# An antibody Fv against a Curtobacterium DUF3846 protein

The target was a DUF3846 domain-containing protein from Curtobacterium. The site spanned strands bearing charged and hydrophobic side chains, neighbouring loops and a small helical patch.

Target sequence: MNARESTLQGTREQIGCRLVDVVRLDGRIDAWIDDEGMYAGERNDLATVAAVALGRSRAASPLFGTVLFLTYDEAGDTRSLSPDQYKAVLAAFEHARAALDRAEALTAVFRQQ

Starting Fv: VH: QVQLQESGPGLVKPSETLSLTCTVSGFPVSLADWHWVRQAPGKGLEWLGVIDPDGDTDYNTPFTSRLTISVDTSKNQFSLKLSSVTAADTAVYYCARGGGTYGGHWGQGTLVTVSS VL: EIVLTQSPDFQSVTPKEKVTITCRASQSVRIFLHWYQQKPDQSPKLLIKHASILQSGIPSRFSGSGSGTDFTLTINSLEAEDAATYYCQQSFSKRNTFGQGTKLEIK

In silico complex, binder last:
Amino acid sequence: MNARESTLQGTREQIGCRLVDVVRLDGRIDAWIDDEGMYAGERNDLATVAAVALGRSRAASPLFGTVLFLTYDEAGDTRSLSPDQYKAVLAAFEHARAALDRAEALTAVFRQQ
Amino acid sequence: QVQLQESGPGLVKPSETLSLTCTVSGFPVSLADWHWVRQAPGKGLEWLGVIDPDGDTDYNTPFTSRLTISVDTSKNQFSLKLSSVTAADTAVYYCARGGGTYGGHWGQGTLVTVSS
Amino acid sequence: EIVLTQSPDFQSVTPKEKVTITCRASQSVRIFLHWYQQKPDQSPKLLIKHASILQSGIPSRFSGSGSGTDFTLTINSLEAEDAATYYCQQSFSKRNTFGQGTKLEIK
Repeated sequence: MNARESTLQGTREQIGCRLVDVVRLDGRIDAWIDDEGMYAGERNDLATVAAVALGRSRAASPLFGTVLFLTYDEAGDTRSLSPDQYKAVLAAFEHARAALDRAEALTAVFRQQ
Repeated sequence: QVQLQESGPGLVKPSETLSLTCTVSGFPVSLADWHWVRQAPGKGLEWLGVIDPDGDTDYNTPFTSRLTISVDTSKNQFSLKLSSVTAADTAVYYCARGGGTYGGHWGQGTLVTVSS
Repeated sequence: EIVLTQSPDFQSVTPKEKVTITCRASQSVRIFLHWYQQKPDQSPKLLIKHASILQSGIPSRFSGSGSGTDFTLTINSLEAEDAATYYCQQSFSKRNTFGQGTKLEIK
């Protein structure tokens, strides 16, 4: 199994499905998702907000299920993230956690009214 | 399940505007990229254009002056208008959520004939 | 414009044989290359997304490979219902393009 085939098979196993889709983000980062996740999976708010921080349109649909972040080489073959890309994804998730925590706090305040 | 259905007149006179609507069910039209594709009789598939969730459009080069794609979120529809048609515009017209995120869904297609 | 060139344009094939169709892009489209099957009087049906991802409900005899500029659709052990026209499509550019099509017929 070549490296490209190994990476694809690993992606399918981590998502827990055979059907995967690709969302292109900034910095040569791709988010890999369940192609049918919107029908069967749960909404992934953390990954959705993180993807927006990484360049996804706010207007686009939410992401569902497990989301894997990968990159690609000059030939277009899927690769694990570089250290700098991993740091960028981690920062996007830290931002997303904080944004969601603020939204949850605001919702609790409005419910008291 | 996402479903797409084209509708509109099957016959259009030369020089007039071809107008088609795609009704989307099972997904909010505002949240995805939507495409128009056509196929002249006996010919291959021809991509016409796309509208994205930000409302931005991009059109195939031969159609940039004649084609308009738009969205009506209240009806969950998107539309195609092709002005100044000729017999060369006779084709089956498909609406699609083509390749890309959650894509690959196509309408059944509608034949539009341009004839006097 | 990204041009997709399919080969062959037409092929007459005996059932049970392996069929290979190629698609060459004029510039890299990475993995954003998709394969469709179209039977007469029907809309195109997505077979394979992102070069190699077989779609739900598509028989496992269909497979795809490639990245960058060179792509292959393979049908292992052709069946009669596979007689159709096959198109590749790229979505790397916002301005999508289709290949010219490959028509498969049964001998």

Binder residues carry the prefix H: or L: for the heavy or light chain, target residues carry none, and numbering is sequential along each chain. Every effect reported here rests on a computed assessment of a predicted interface, so neither structures nor outcomes were measured. Each design was made from, and compared with, the best so far, called the incumbent.

## The heavy-chain loops and the light-chain rim

The first mutation, H:G26Y, was predicted to leave binding about the same. The CDR-H1 glycine had only grazed Met38, and tyrosine found no steady partner. Elsewhere, H:Gln1 settled against Tyr39, while the L:Ser91 backbone lost its hydrogen bond to Arg24.

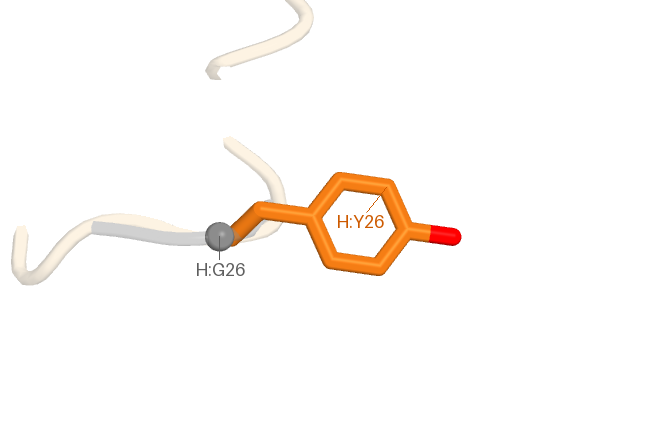
H:G26Y is shown with the old side chain gray and the new one orange; target residues, blue in other close-ups, are too distant to appear. Only one of the repeated predictions is pictured each time, with dashes for its possible hydrogen bonds; some don't hold up in repeat predictions, and the text doesn't count them.

Together, H:F27W and L:F32Y were predicted to impair binding severely. H:Phe27 had rested against Met38 and Ser61, and L:Phe32 against Val22 and Arg24. A larger ring or an added hydroxyl may have fitted poorly, but no reliable pose emerged, and neither mutation could be singled out.

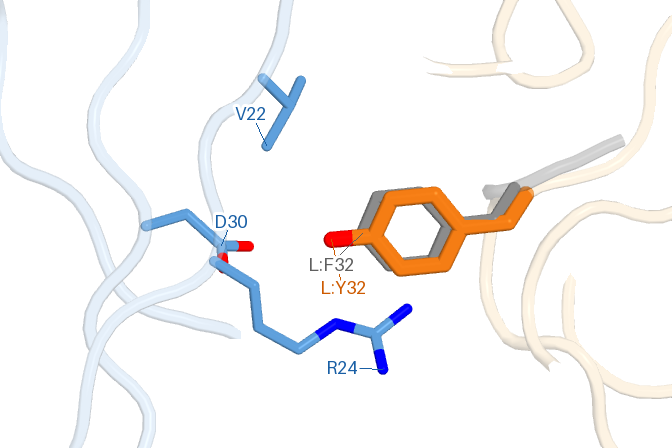
L:F32Y is shown with Val22, Arg24 and Asp30.

H:P53V made little difference to predicted binding. The CDR-H2 proline had touched Ala59 and Ala60, whereas valine reached only Ala60, apparently enough for this small nonpolar patch.

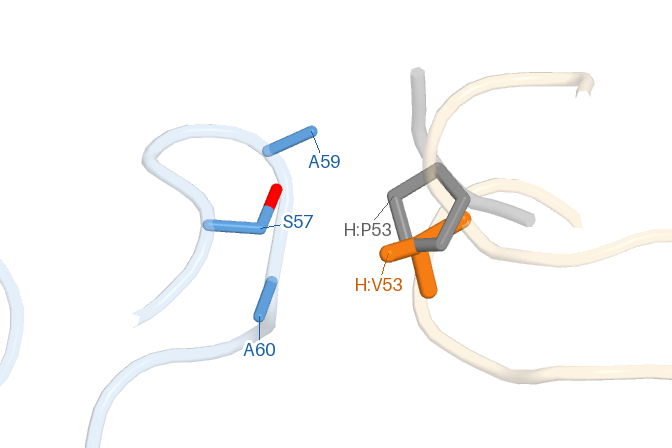
H:P53V is shown with Ser57, Ala59 and Ala60.

A design combining L:L54P with L:F92L was predicted to impair binding. L:Leu54 had brushed Arg12, Arg18 and Leu19, and the L:Phe92 backbone had hydrogen-bonded to Arg24. Proline might have strained CDR-L2, or leucine altered CDR-L3, but the new pose was too uncertain to tell.

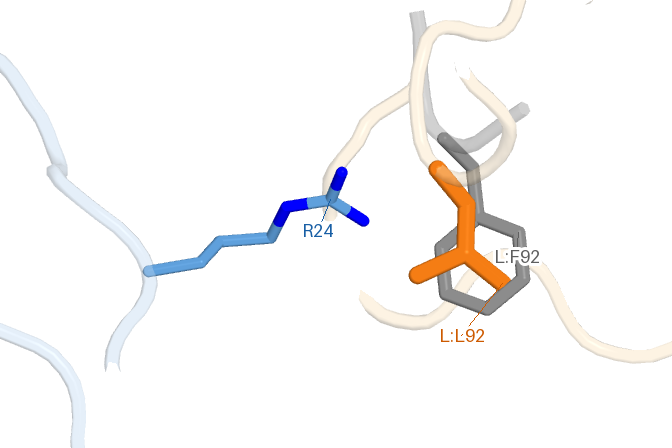
L:F92L is shown with Arg24.

Pairing H:D54P with H:T101G was also predicted to impair binding. Proline traded the aspartate's hydrogen bond to Ser57 for contact with Ala59, and glycine gave up the threonine's packing against Val23. The binder shifted, gaining contacts with Tyr39, Met38 and Asp21 but losing the H:Leu31 backbone bond to Ser61 and the packing of H:Pro53. The losses presumably outweighed the gains.

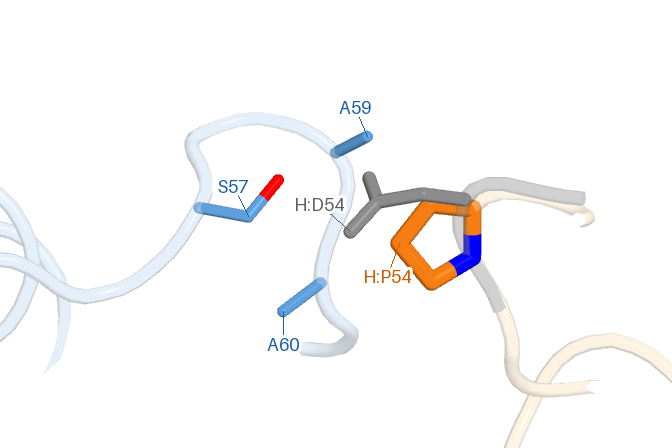
H:D54P is shown with Ser57, Ala59 and Ala60, the old binder overlaid on the new pose.

## In and around CDR-L2

With L:L54Y, predicted binding was essentially unchanged. Tyrosine merely skimmed Leu19, remaining as peripheral as the leucine had been.

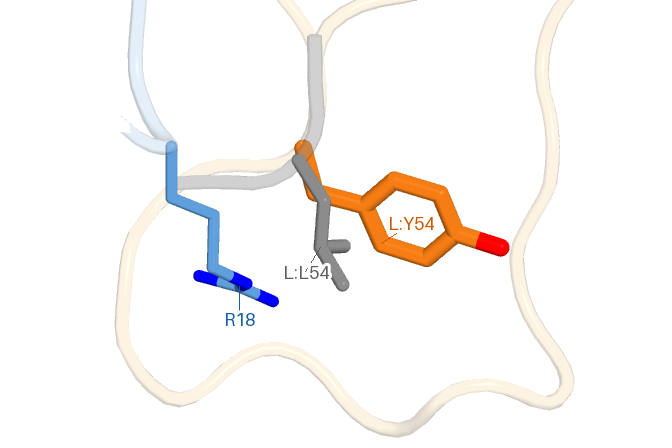
L:L54Y is shown with Arg18.

The framework mutation L:K49R was likewise predicted to be neutral. Lysine had formed salt bridges with Asp21 and Asp35, whereas arginine lay against Val20 in a shifted pose that parted H:Pro53 from Ala60. The contacts did not explain why these losses cost so little.

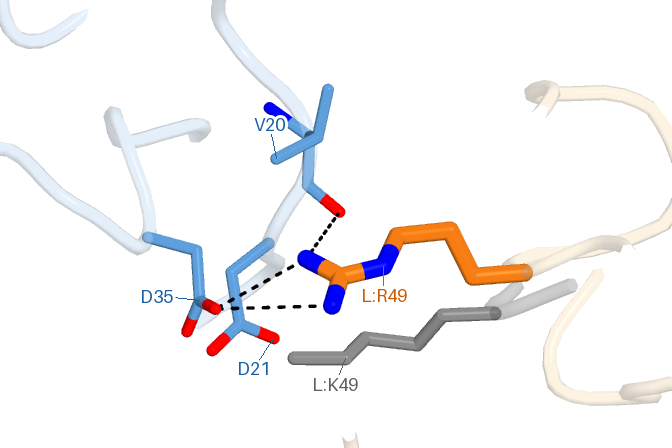
L:K49R is shown with Val20, Asp21 and Asp35.

When H:S30F accompanied L:L54Y, the pair was predicted to impair binding. The serine had lightly touched Ala59; phenylalanine made no lasting contact, and L:Tyr54 stayed peripheral. New backbone hydrogen bonds reached Tyr39 and Asp21, but the H:Leu31 bond to Ser61 and the H:Pro53 contact with Ala60 disappeared. Since L:L54Y alone had been neutral, H:S30F or the combination was the likely cause.

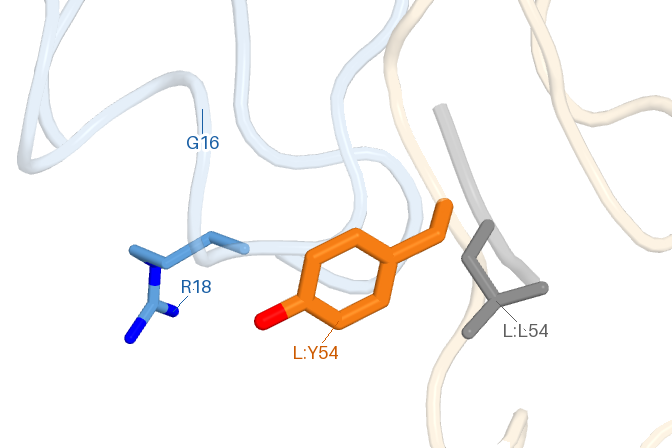
L:L54Y is shown with Gly16 and Arg18.

## The loops facing the target's strands

On its own, L:R30N was predicted to impair binding severely. The CDR-L1 arginine had formed a salt bridge with Asp30 and leaned against Tyr72. Short, neutral asparagine could probably replace neither its charge nor its reach, and the binder could not be placed confidently.

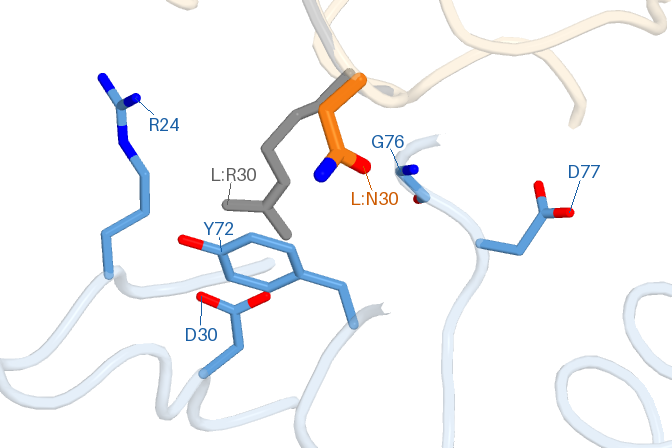
L:R30N is overlaid on the earlier pose, near Arg24, Asp30 and Tyr72.

In CDR-H3, H:Y102E was predicted to impair binding. Tyrosine had nestled against Ile33, Asp35 and Met38 while its backbone bonded to Asp21. No dependable pose remained, plausibly because glutamate removed the ring and brought negative charge close to those aspartates.

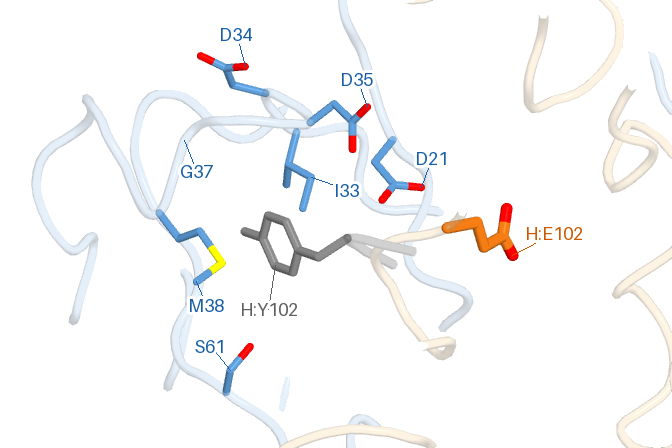
H:Y102E is overlaid on the earlier pose, near Asp21, Ile33, Asp35 and Met38.

L:R30L with L:F92P was predicted to impair binding greatly. Leucine could not preserve the salt bridge to Asp30, and proline may have distorted the backbone that had bonded to Arg24. The pose was unresolved, but the result fitted a need for L:Arg30.

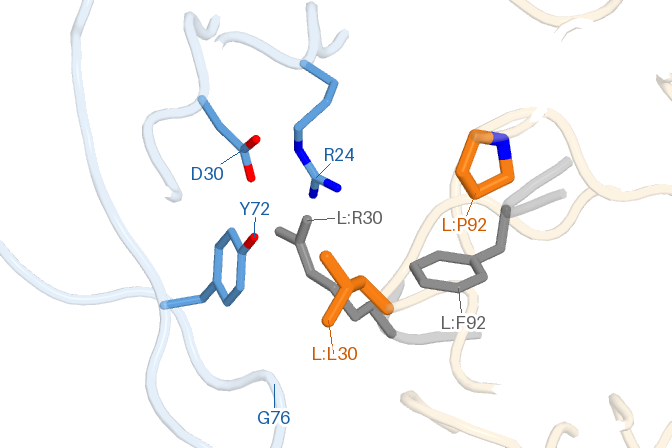
L:R30L and L:F92P are shown with Arg24, Asp30 and Tyr72.

The next design, H:T101H plus L:F32A, was predicted to impair binding sharply. The original side chains had together covered Val22, Val23 and Arg24. Alanine probably left part of that strand bare, and histidine may have crowded it, though no trustworthy pose showed either effect.

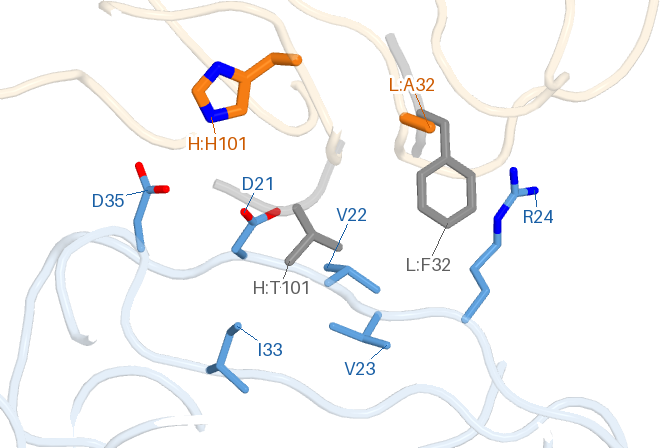
H:T101H and L:F32A are overlaid on the earlier pose, near Val22, Val23 and Arg24.

Combining H:P53W and H:Y102H was also predicted to impair binding severely. Tryptophan added bulk where proline had met Ala59 and Ala60, and histidine offered Ile33 and Met38 a smaller, more polar ring. Either could have contributed, and the pose was again uncertain. The starting Fv remained the incumbent.

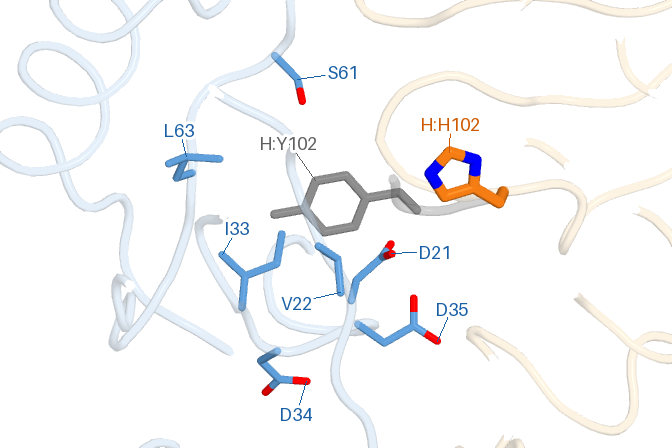
H:Y102H is overlaid on the earlier pose, near Asp21, Ile33 and Asp35.

## The heavy chain near Ser61 and Val22

Together, H:L31N and H:G100N were predicted to improve binding. H:Asn31 still lay against Ser61, though without leucine's backbone bond. Where glycine had only grazed Asp21, H:Asn100 made a backbone-to-backbone hydrogen bond with Val22, whose main chain also bonded to H:Thr101. H:Gly26 gained a bond to Tyr39 and H:Pro28 met Met38, while L:Ser91 released Arg24. Better pairing with the strand may have explained the gain, although neither mutation was tested alone. Both were carried forward in the new incumbent.

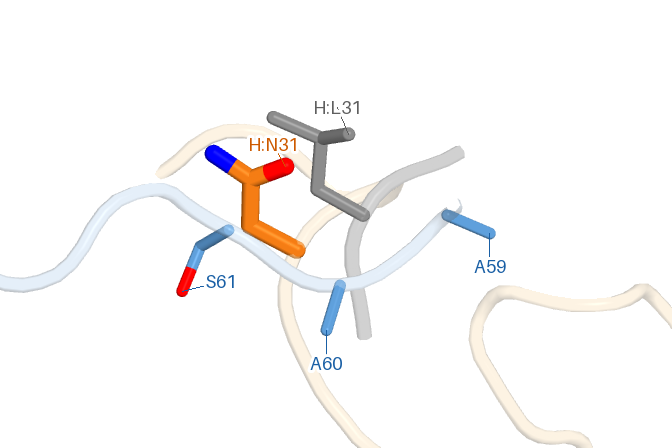
H:L31N is shown with Ala59, Ala60 and Ser61.

Adding H:A32Y was predicted to improve binding further. Alanine had made no steady contact, whereas tyrosine reached Met38 and Ser61, probably filling unused space with a ring well suited to methionine. H:Asn31 gained a hydrogen bond to the Ala59 backbone, and H:Val2 and H:Phe27 engaged Tyr39. The recent H:Gly26 and H:Pro28 contacts lapsed, as did that of L:His50 with Val22. This design became the incumbent.

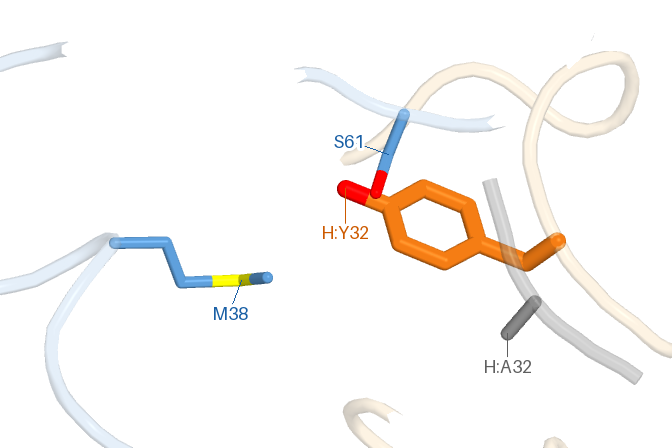
H:A32Y is shown with Met38 and Ser61.

## CDR-L1 and its neighbouring loops

L:F32W with L:L54N was predicted to impair binding severely. Tryptophan kept the contacts with Val22 and Arg24, but asparagine lost the backbone bond that L:Leu54 by then made to Arg18. At Val22, H:Thr101 lost its hydrogen bond and H:Asn100 switched from a backbone bond to a side-chain one. H:Val2 also let go of Tyr39, though L:Ser91 regained Arg24. The larger ring may have disturbed CDR-H3, but its effect was not isolated.

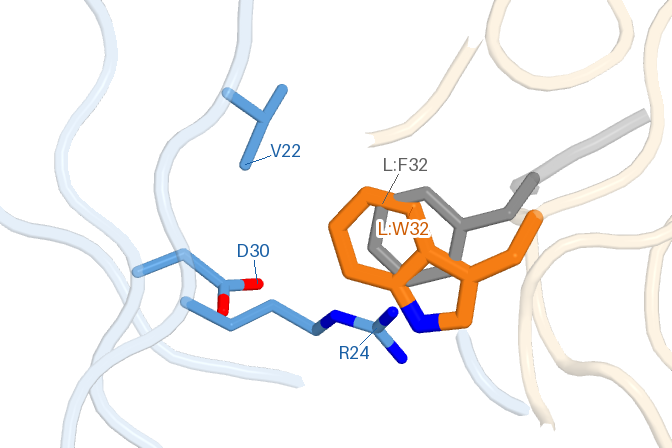
L:F32W is shown with Val22, Arg24 and Asp30.

A design carrying H:Y102R and L:I31F was predicted to impair binding greatly. Arginine retained none of the tyrosine's contacts, which now included a hydrogen bond to the Phe64 backbone. L:Phe31 kept isoleucine's contact with Trp32 and added Val22, but the CDR-H3 bonds to Val22 and the H:Val2 bond to Tyr39 vanished. Extra light-chain packing and a new H:Thr101 bond to Asp21 apparently could not compensate.

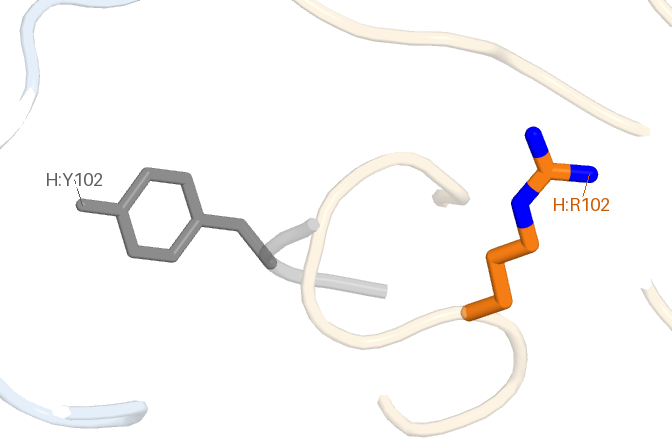
H:Y102R is shown with the old binder overlaid on the new pose and no target residue near enough to draw.

## The whole interface

The best design carried H:L31N, H:A32Y and H:G100N. Together they were predicted to improve binding greatly over the start, in an interface modelled with moderate confidence.

Final Fv: VH: QVQLQESGPGLVKPSETLSLTCTVSGFPVSNYDWHWVRQAPGKGLEWLGVIDPDGDTDYNTPFTSRLTISVDTSKNQFSLKLSSVTAADTAVYYCARGGNTYGGHWGQGTLVTVSS VL: EIVLTQSPDFQSVTPKEKVTITCRASQSVRIFLHWYQQKPDQSPKLLIKHASILQSGIPSRFSGSGSGTDFTLTINSLEAEDAATYYCQQSFSKRNTFGQGTKLEIK

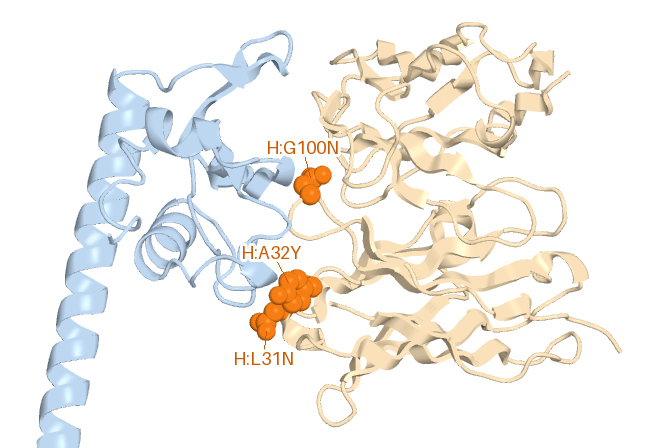
The final complex is shown with the target pale blue, the binder pale orange and the mutated side chains as orange spheres.

The predictions favored a long, positive side chain, L:Arg30, beside Asp30 and Tyr72, and an aromatic one, H:Tyr102, against Ile33, Asp35 and Met38. They also favored a ring, H:Tyr32, over Met38 and Ser61. Single mutations supported each of these preferences. Paired mutations suggested keeping L:Phe32 and H:Thr101 on the strand from Val22 to Arg24, and adding H:Asn31 and H:Asn100, with CDR-H3 hydrogen-bonded to the Val22 backbone.

Tyrosine at the peripheral positions H:26 and L:54 brought no predicted benefit, nor did valine at H:53 or arginine at L:49. The clearest changes to avoid were neutral replacements for L:Arg30 and an acid in place of H:Tyr102. With less certainty, the predictions also disfavored other replacements for that tyrosine, resizing L:Phe32, adding bulk at H:30 and introducing prolines into the contacting loops.